Reading an antibody interface on a bacterial toxin

Let us begin with a tryptophan. It sits on a helix of our target, a bacterial toxin, among other aromatic side chains, in a site that also takes in acidic residues and a strand near the N-terminus. Our binder was an antibody Fv, numbered here sequentially along each chain. Every structure and binding effect that follows was computed, and none was measured.

The target: MASYKLSSAAESDLKRIWFRGLDEFGETQADAYYYRFIERFEQLAEQPYIAPAVDDIRQGYRRAVCGVDNIYYRIHGDSIKIMRVLGRQDAQLNL

The starting antibody: VH: EVQLVESGGGLVQPGGSLRLSCAASGFKFEGSNDHWVRQAPGKGLEWVAVIDTDDGSTAYADSVKGRFTISADTSKNTAYLQMNSLRAEDTAVYYCARINLSLFGSPAYWGQGTLVTVSS VL: DIQMTQSPSSLSASVGDRVTITCRASQDIYRLLAWYQQKPGKAPKLLIYSAKKLASGVPSRFSGSGSGTDFTLTISSLQPEDFATYYCQQNRETPFTFGQGTKVEIK

In silico complex, binder last:
């Protein structure tokens, strides 16, 4: 059983990204992008080691790409935890 | 397969204490937020509290602040609601709930509820 | 806190009727509004999420509309199993507040 969970910061990151997408591109595109993240989280849960480690940024983190944003996550046994979802500049400021 | 089970309800005197548990199992997405919602007999739904199991942050409804404490044990996938200084108006069925991320963070998973009765 | 005001508080209707319930938020919640159905002795059941989207297994006679502050739940042709209490809830920010509920009763 492959599973994932989100930190409260990552949940907030998704809402922020969705609000921004709604303002800039409209509902259809914002929803589609949101579901790309859900699908990506499921893929990472199935193959936790497919994305490279980024210990030089934050020890124990791995970084995967989704669109113009990065998913930062850790591996916890049989599951993963999504820690943040950030664009390039956001990662430099928030990690 | 997905399941939330509340326990710990019962009869307690005003001023007393009670601890509720919410055990979760079968989640593909486990969520960081465990919520409690209550419903007094014949009344509507009232949100009570939430905990972020990652950073321990909490939020409470004004009606319970200072009296109720939410906590979690992630190793047991269980959230707790410690209820102190209970009053008659705290009499309710207490539900735990979890959000579904695919549904834009809507509380979609609910337990069966556990009844708390505060009465002399 | 975001206050949710629901109306009517109760209504009587016959099988086959079109039923409309409204919900107003005290501030902009975009589309982050859910509708729940609750029958006596049971936990709430999610019907509509994101104001307009049907939850899995919910009949198509249920529909939701609105954004911002004003929202509507519609049952196009009321069925015997639809007699219940309905709640709206915002999930923009904690506390995830509920409307007061609308009891739909058989006429």
């Amino acid at each position: 059983m492959a599973s994932y969970k989100l930190s409260s910061a990552a949940e907030s990151d998704l809402k922020r990204i969705w609000f921004r997408g709604l303002d800039e591109f409209g509902e259809t595109q914002a929803d589609a992008y949101y579901y790309r993240f859900i699908e990506r989280f499921e893929q990472l849960a199935e193959q936790p080691y497919i994305a490279p480690a980024v210990d030089d940024i934050r020890q124990g983190y791995r970084r995967a790409v989704c669109g113009v944003d990065n998913i930062y996550y850790r591996i916890h046994g049989d599951s993963i935890k999504i820690m943040r979802v950030l664009g390039r500049q956001d990662a430099q400021l928030n990690l | 397969e997905v399941q939330l089970v509340e326990s710990g309800g019962g009869l307690v005197q005003p001023g007393g204490s009670l601890r509720l548990s919410c055990a979760a199992s079968g989640f593909k997405f486990e969520g960081s937020n465990d919520h409690w919602v209550r419903q007094a007999p014949g009344k509507g739904l009232e949100w009570v509290a939430v905990i972020d199991t990652d950073d321990g942050s909490t939020a409470y409804a004004d009606s319970v602040k200072g009296r109720f404490t939410i906590s979690a044990d992630t190793s047991k996938n269980t959230a707790y609601l410690q209820m102190n200084s209970l009053r008659a108006e705290d009499t309710a069925v207490y539900y735990c709930a979890r959000i579904n991320l695919s549904l834009f963070g809507s509380p979609a998973y609910w337990g069966q509820g556990t009844l708390v009765t505060v009465s002399s | 806190d975001i206050q949710m005001t629901q109306s009517p508080s109760s209504l009587s209707a016959s099988v086959g009727d079109r039923v409309t319930i409204t919900c107003r938020a005290s501030q902009d919640i975009y589309r982050l509004l859910a509708w729940y159905q609750q029958k006596p002795g049971k936990a709430p059941k999610l019907l509509i999420y994101s104001a307009k989207k049907l939850a899995s297994g919910v009949p198509s006679r249920f529909s939701g509309s609105g954004s911002g502050t004003d929202f509507t739940l519609t049952i196009s042709s009321l069925q015997p199993e639809d007699f219940a209490t309905y709640y709206c809830q915002q999930n923009r920010e904690t506390p995830f507040t509920f409307g007061q509920g609308t009891k739909v009763e058989i006429k």

That tryptophan, target W18, lay against heavy-chain F104 and light-chain R31 and L32, while heavy-chain CDR-H1 ran along the target strand. Each variant was built on the current lead and compared with it.

We start in the framework, with light-chain Y49H, which was computed to be unfavorable. The tyrosine had only grazed target Y35, yet the variant had no reliable bound model. So small a contact does not explain the result.

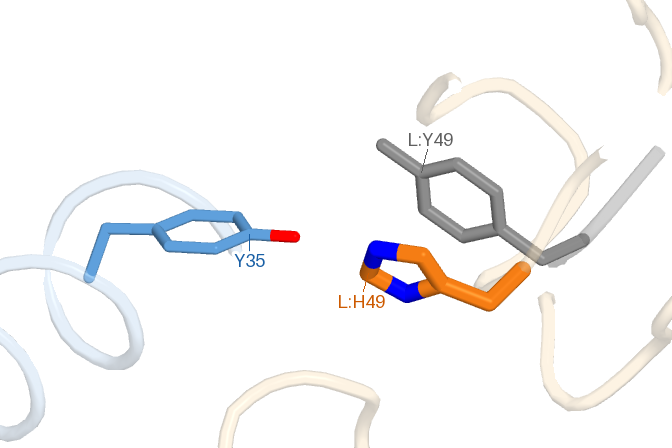
Light-chain Y49H near target Y35, with the old side chain gray, the new one orange and target residues blue. Only one of the repeated predictions is pictured each time, with dashes for its possible hydrogen bonds; the description keeps to bonds found in a majority of the models.

For heavy-chain L101N with G105H, in CDR-H3, the predicted effect was negative. The leucine had nestled against target L6, I38 and F41, and the glycine had brushed Y34. The new complex could not be modelled confidently. A polar amide may suit that greasy patch poorly, or the histidine may have lacked room.

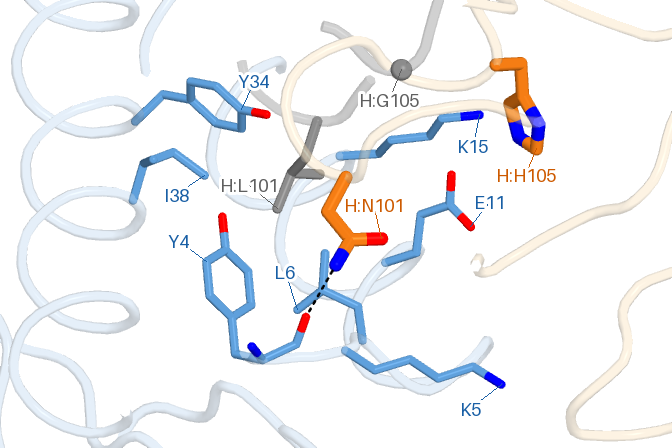
Heavy-chain L101N and G105H with target residues including L6, Y34 and I38.

Heavy-chain F29L with D52E was expected to reduce affinity. The phenylalanine had covered target Y4, K5 and L6, and the aspartate had hydrogen-bonded to S8. With no dependable structure, we cannot separate losing the ring from lengthening the acid.

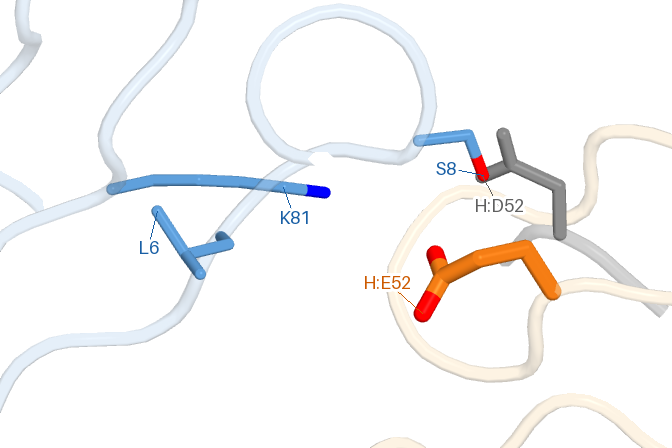
Heavy-chain D52E with target L6, S8 and K81.

Heavy-chain S32H with N33R was computed to be unfavorable. Both original residues had hydrogen-bonded to target E11, and the serine also to the L6 backbone. The variant's placement was uncertain, but bulkier side chains may have crowded this close approach.

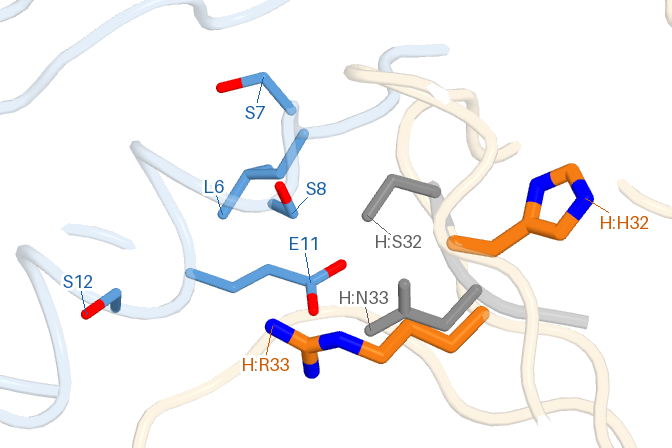
Heavy-chain S32H and N33R, laid onto the earlier design's pose, near target L6, S8 and E11.

Pairing heavy-chain F29V with light-chain L32Y had a negative predicted effect. Valine offered less surface to the target strand, while tyrosine put a ring where leucine had fitted against target W18 and F19. Either could be responsible, and no trustworthy complex emerged.

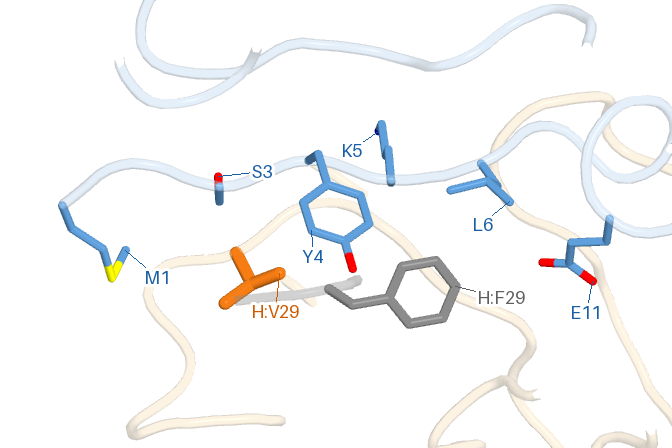
Heavy-chain F29V, laid onto the earlier design's pose, beside target Y4, K5 and L6.

Heavy-chain S32A, N33R and D54L, together with light-chain L32I, were expected to reduce affinity. The binding arrangement was left unresolved. These edits removed the serine hydroxyl, the asparagine amide and the acid that had paired with target K81, and reshaped the contact with W18, so no single cause can be assigned.

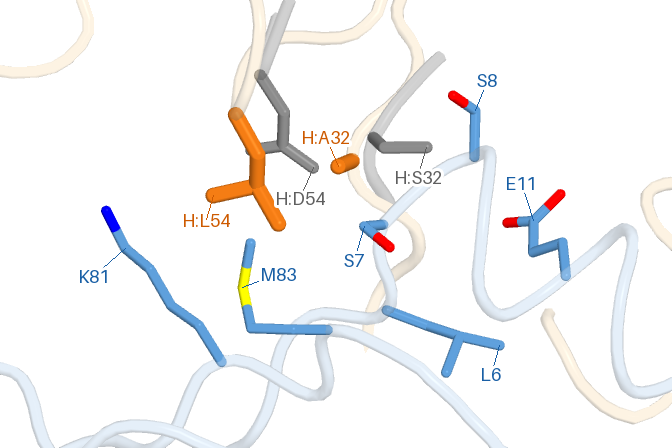
Heavy-chain D54L and S32A with target residues including L6, E11 and K81.

Light-chain N91L, in CDR-L3, was computed to be about neutral. A hydrogen bond from this position's backbone to target K15 disappeared, and the leucine found no lasting partner. Gains and losses elsewhere may have balanced out. The starting design remained the current lead.

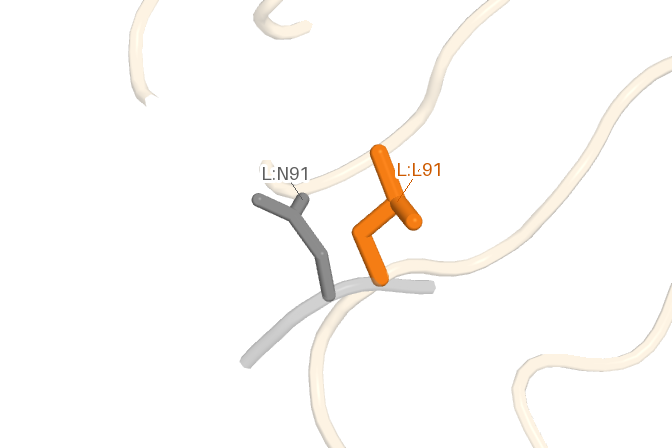
Light-chain N91L, with no target residue close enough to be drawn.

Heavy-chain K28T, E30G, N33M and S102R together were expected to enhance affinity. R102 kept the serine's backbone hydrogen bond to target Y35, leaned on I38 and formed a salt bridge with E42, which suits a long, positive side chain. G30 paired its backbone with target L6 as well as Y4. Meanwhile, T28 and M33 made only faint contact, giving up their predecessors' hydrogen bonds, and heavy-chain L101 lost touch with target I38 and F41. The credit belongs to the group, and all four edits were carried forward.

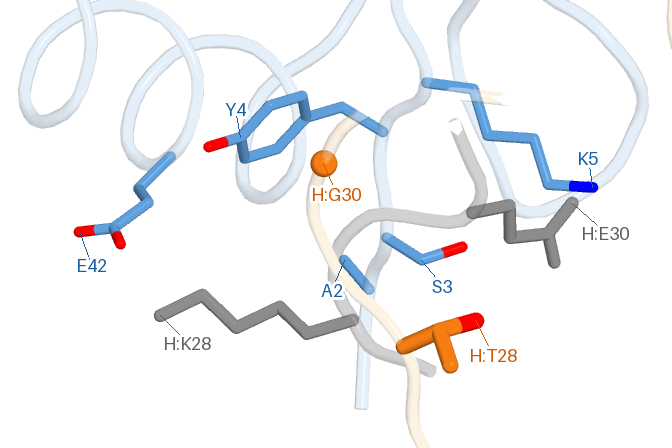
Heavy-chain K28T and E30G near target S3, Y4, K5 and E42.

For heavy-chain F104L, the predicted effect was strongly negative. The phenylalanine had sat among target W18, D31, Y34 and Y35, and with leucine no convincing complex was found. Because this edit came alone, we can infer that the pocket needs a broad aromatic ring more than simple hydrophobicity.

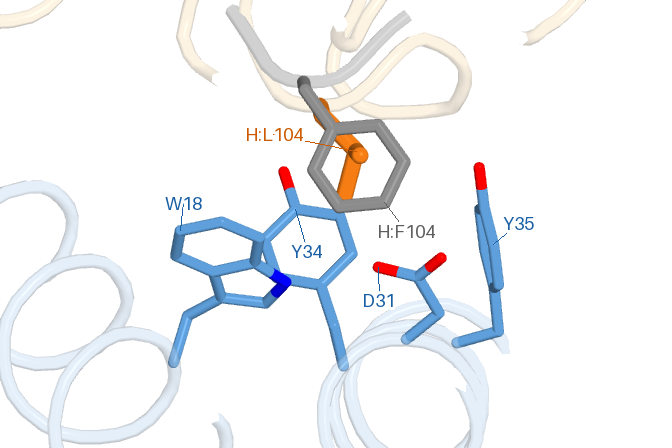
Heavy-chain F104L among target W18, D31, Y34 and Y35.

Heavy-chain F29Y with G31S was computed to be favorable. Tyrosine preserved the ring's contacts with target S3 and Y4 and extended to E42. Serine hydrogen-bonded to target E11, which glycine had scarcely reached. Each edit added a hydroxyl near an acid, a plausible reason for the gain, and both entered the current lead.

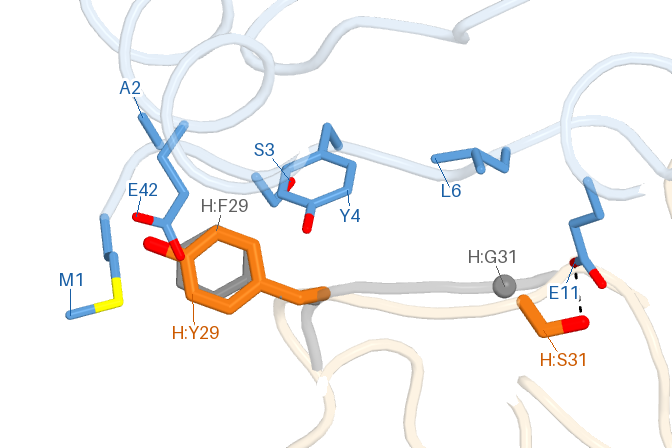
Heavy-chain F29Y and G31S with target residues including S3, Y4, E11 and E42.

Heavy-chain D55E, in CDR-H2, had a positive predicted effect and was kept. The aspartate had made no persistent contact, whereas glutamate just reached target S7, K81 and M83. The extra length may have brought its charge nearer the lysine, though the contacts were light.

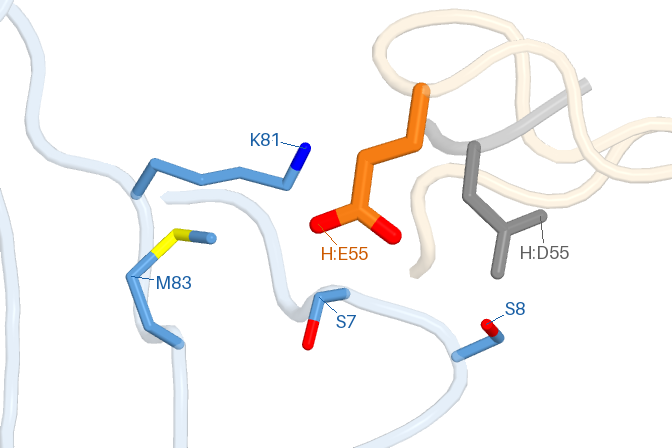
Heavy-chain D55E near target S7, K81 and M83.

Heavy-chain N100D was expected to reduce affinity sharply. Neither residue held a stable contact with the target. Next door, heavy-chain L101 lost contact with target Y4, while heavy-chain T53 gained a hydrogen bond to K5. These shifts hardly explain so large an effect, but the new charge may have unsettled CDR-H3.

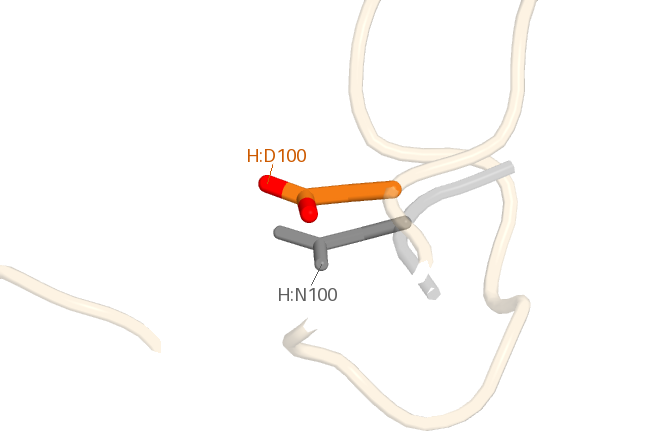
Heavy-chain N100D, with no target residue near enough to be drawn.

Heavy-chain D52E with light-chain R92Y was computed to be unfavorable. The glutamate traded a hydrogen bond to the target S8 backbone for contact with S7 and S8 and a salt bridge with K81. The tyrosine kept a backbone hydrogen bond to target K15 and added contact with F19. New contacts, then, were not enough. Both variants containing D52E fell behind, which hints that the shorter acid fits better, although the edit was never tested alone.

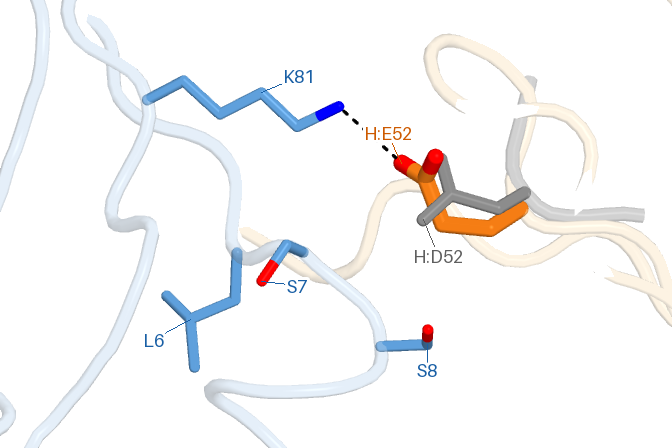
Heavy-chain D52E beside target L6, S7, S8 and K81.

Heavy-chain S32G with light-chain T94L was expected to enhance affinity. Glycine gave up the serine's side-chain hydrogen bond but kept the backbone pairing with target L6. Neither residue at light-chain 94 engaged the target consistently. Elsewhere, heavy-chain L101 regained target I38 and light-chain R92 met F19. Glycine may have let the loop settle, though its share is unknown. Both edits were retained.

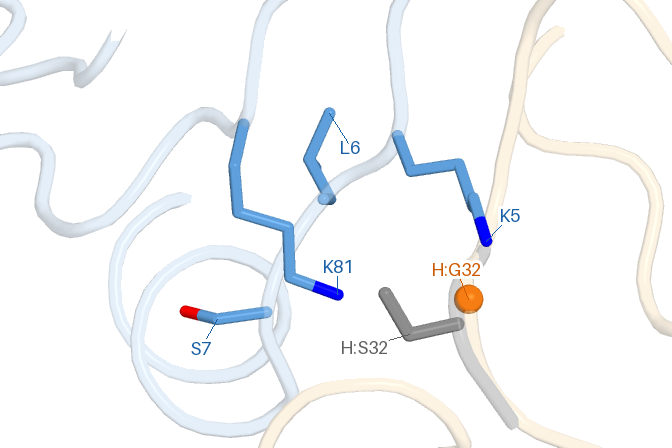
Heavy-chain S32G beside target K5, L6, S7 and K81.

For heavy-chain T28V with L101M, the predicted effect was negative. Valine kept the backbone bond to target Y4 but shifted from M1 to S3. Methionine still touched target L6 and hydrogen-bonded through its backbone to Y34, but exchanged I38 for E11. Swapping a hydrophobic neighbor for a charged one may have been the cost, though the valine could also have contributed.

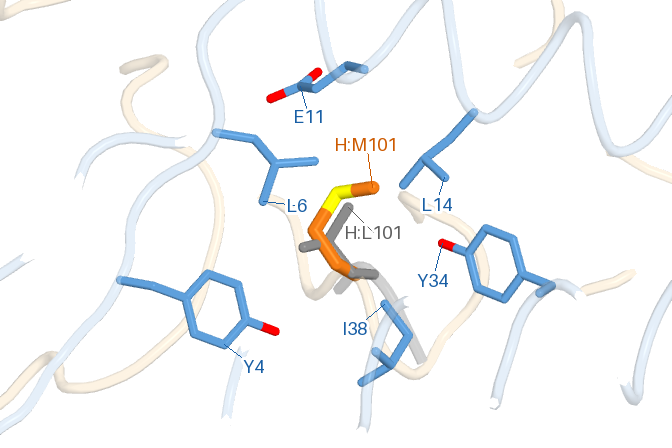
Heavy-chain L101M with target residues including L6, E11, Y34 and I38.

That leaves the S32G and T94L variant as the best design, computed to be far more favorable than the start and with a confidently modelled interface. It carried heavy-chain K28T, F29Y, E30G, G31S, S32G, N33M, D55E and S102R, plus light-chain T94L.

The final antibody: VH: EVQLVESGGGLVQPGGSLRLSCAASGFTYGSGMDHWVRQAPGKGLEWVAVIDTDEGSTAYADSVKGRFTISADTSKNTAYLQMNSLRAEDTAVYYCARINLRLFGSPAYWGQGTLVTVSS VL: DIQMTQSPSSLSASVGDRVTITCRASQDIYRLLAWYQQKPGKAPKLLIYSAKKLASGVPSRFSGSGSGTDFTLTISSLQPEDFATYYCQQNRELPFTFGQGTKVEIK

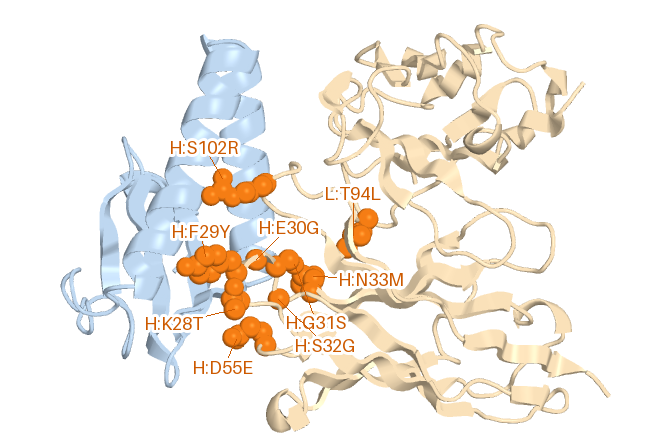
The whole final complex, with the target pale blue, the binder pale orange and side chains that differ from the start as orange spheres.

So what does this target want? The predictions favor an aromatic ring at heavy-chain 104, among target W18, Y34 and Y35, with leucine at 101 against L6 and I38 and arginine at 102 reaching E42. Along the target strand, they favor backbone pairing through glycines at heavy-chain 30 and 32, with tyrosine at 29 and a serine at 31 for E11. Acids at heavy-chain 52, 54 and 55 complemented the region around target K5 and K81. Light-chain Y30 and L32 covered target F19, while light-chain R31, K52 and K53 answered target E27 and D31.

The predictions argue most clearly against leucine at heavy-chain 104, aspartate at heavy-chain 100 and histidine at light-chain 49. More tentatively, since these edits came in combinations, they disfavor losing the ring at heavy-chain 29, placing arginine at 33, lengthening the acid at 52, or replacing the leucines at heavy-chain 101 and light-chain 32.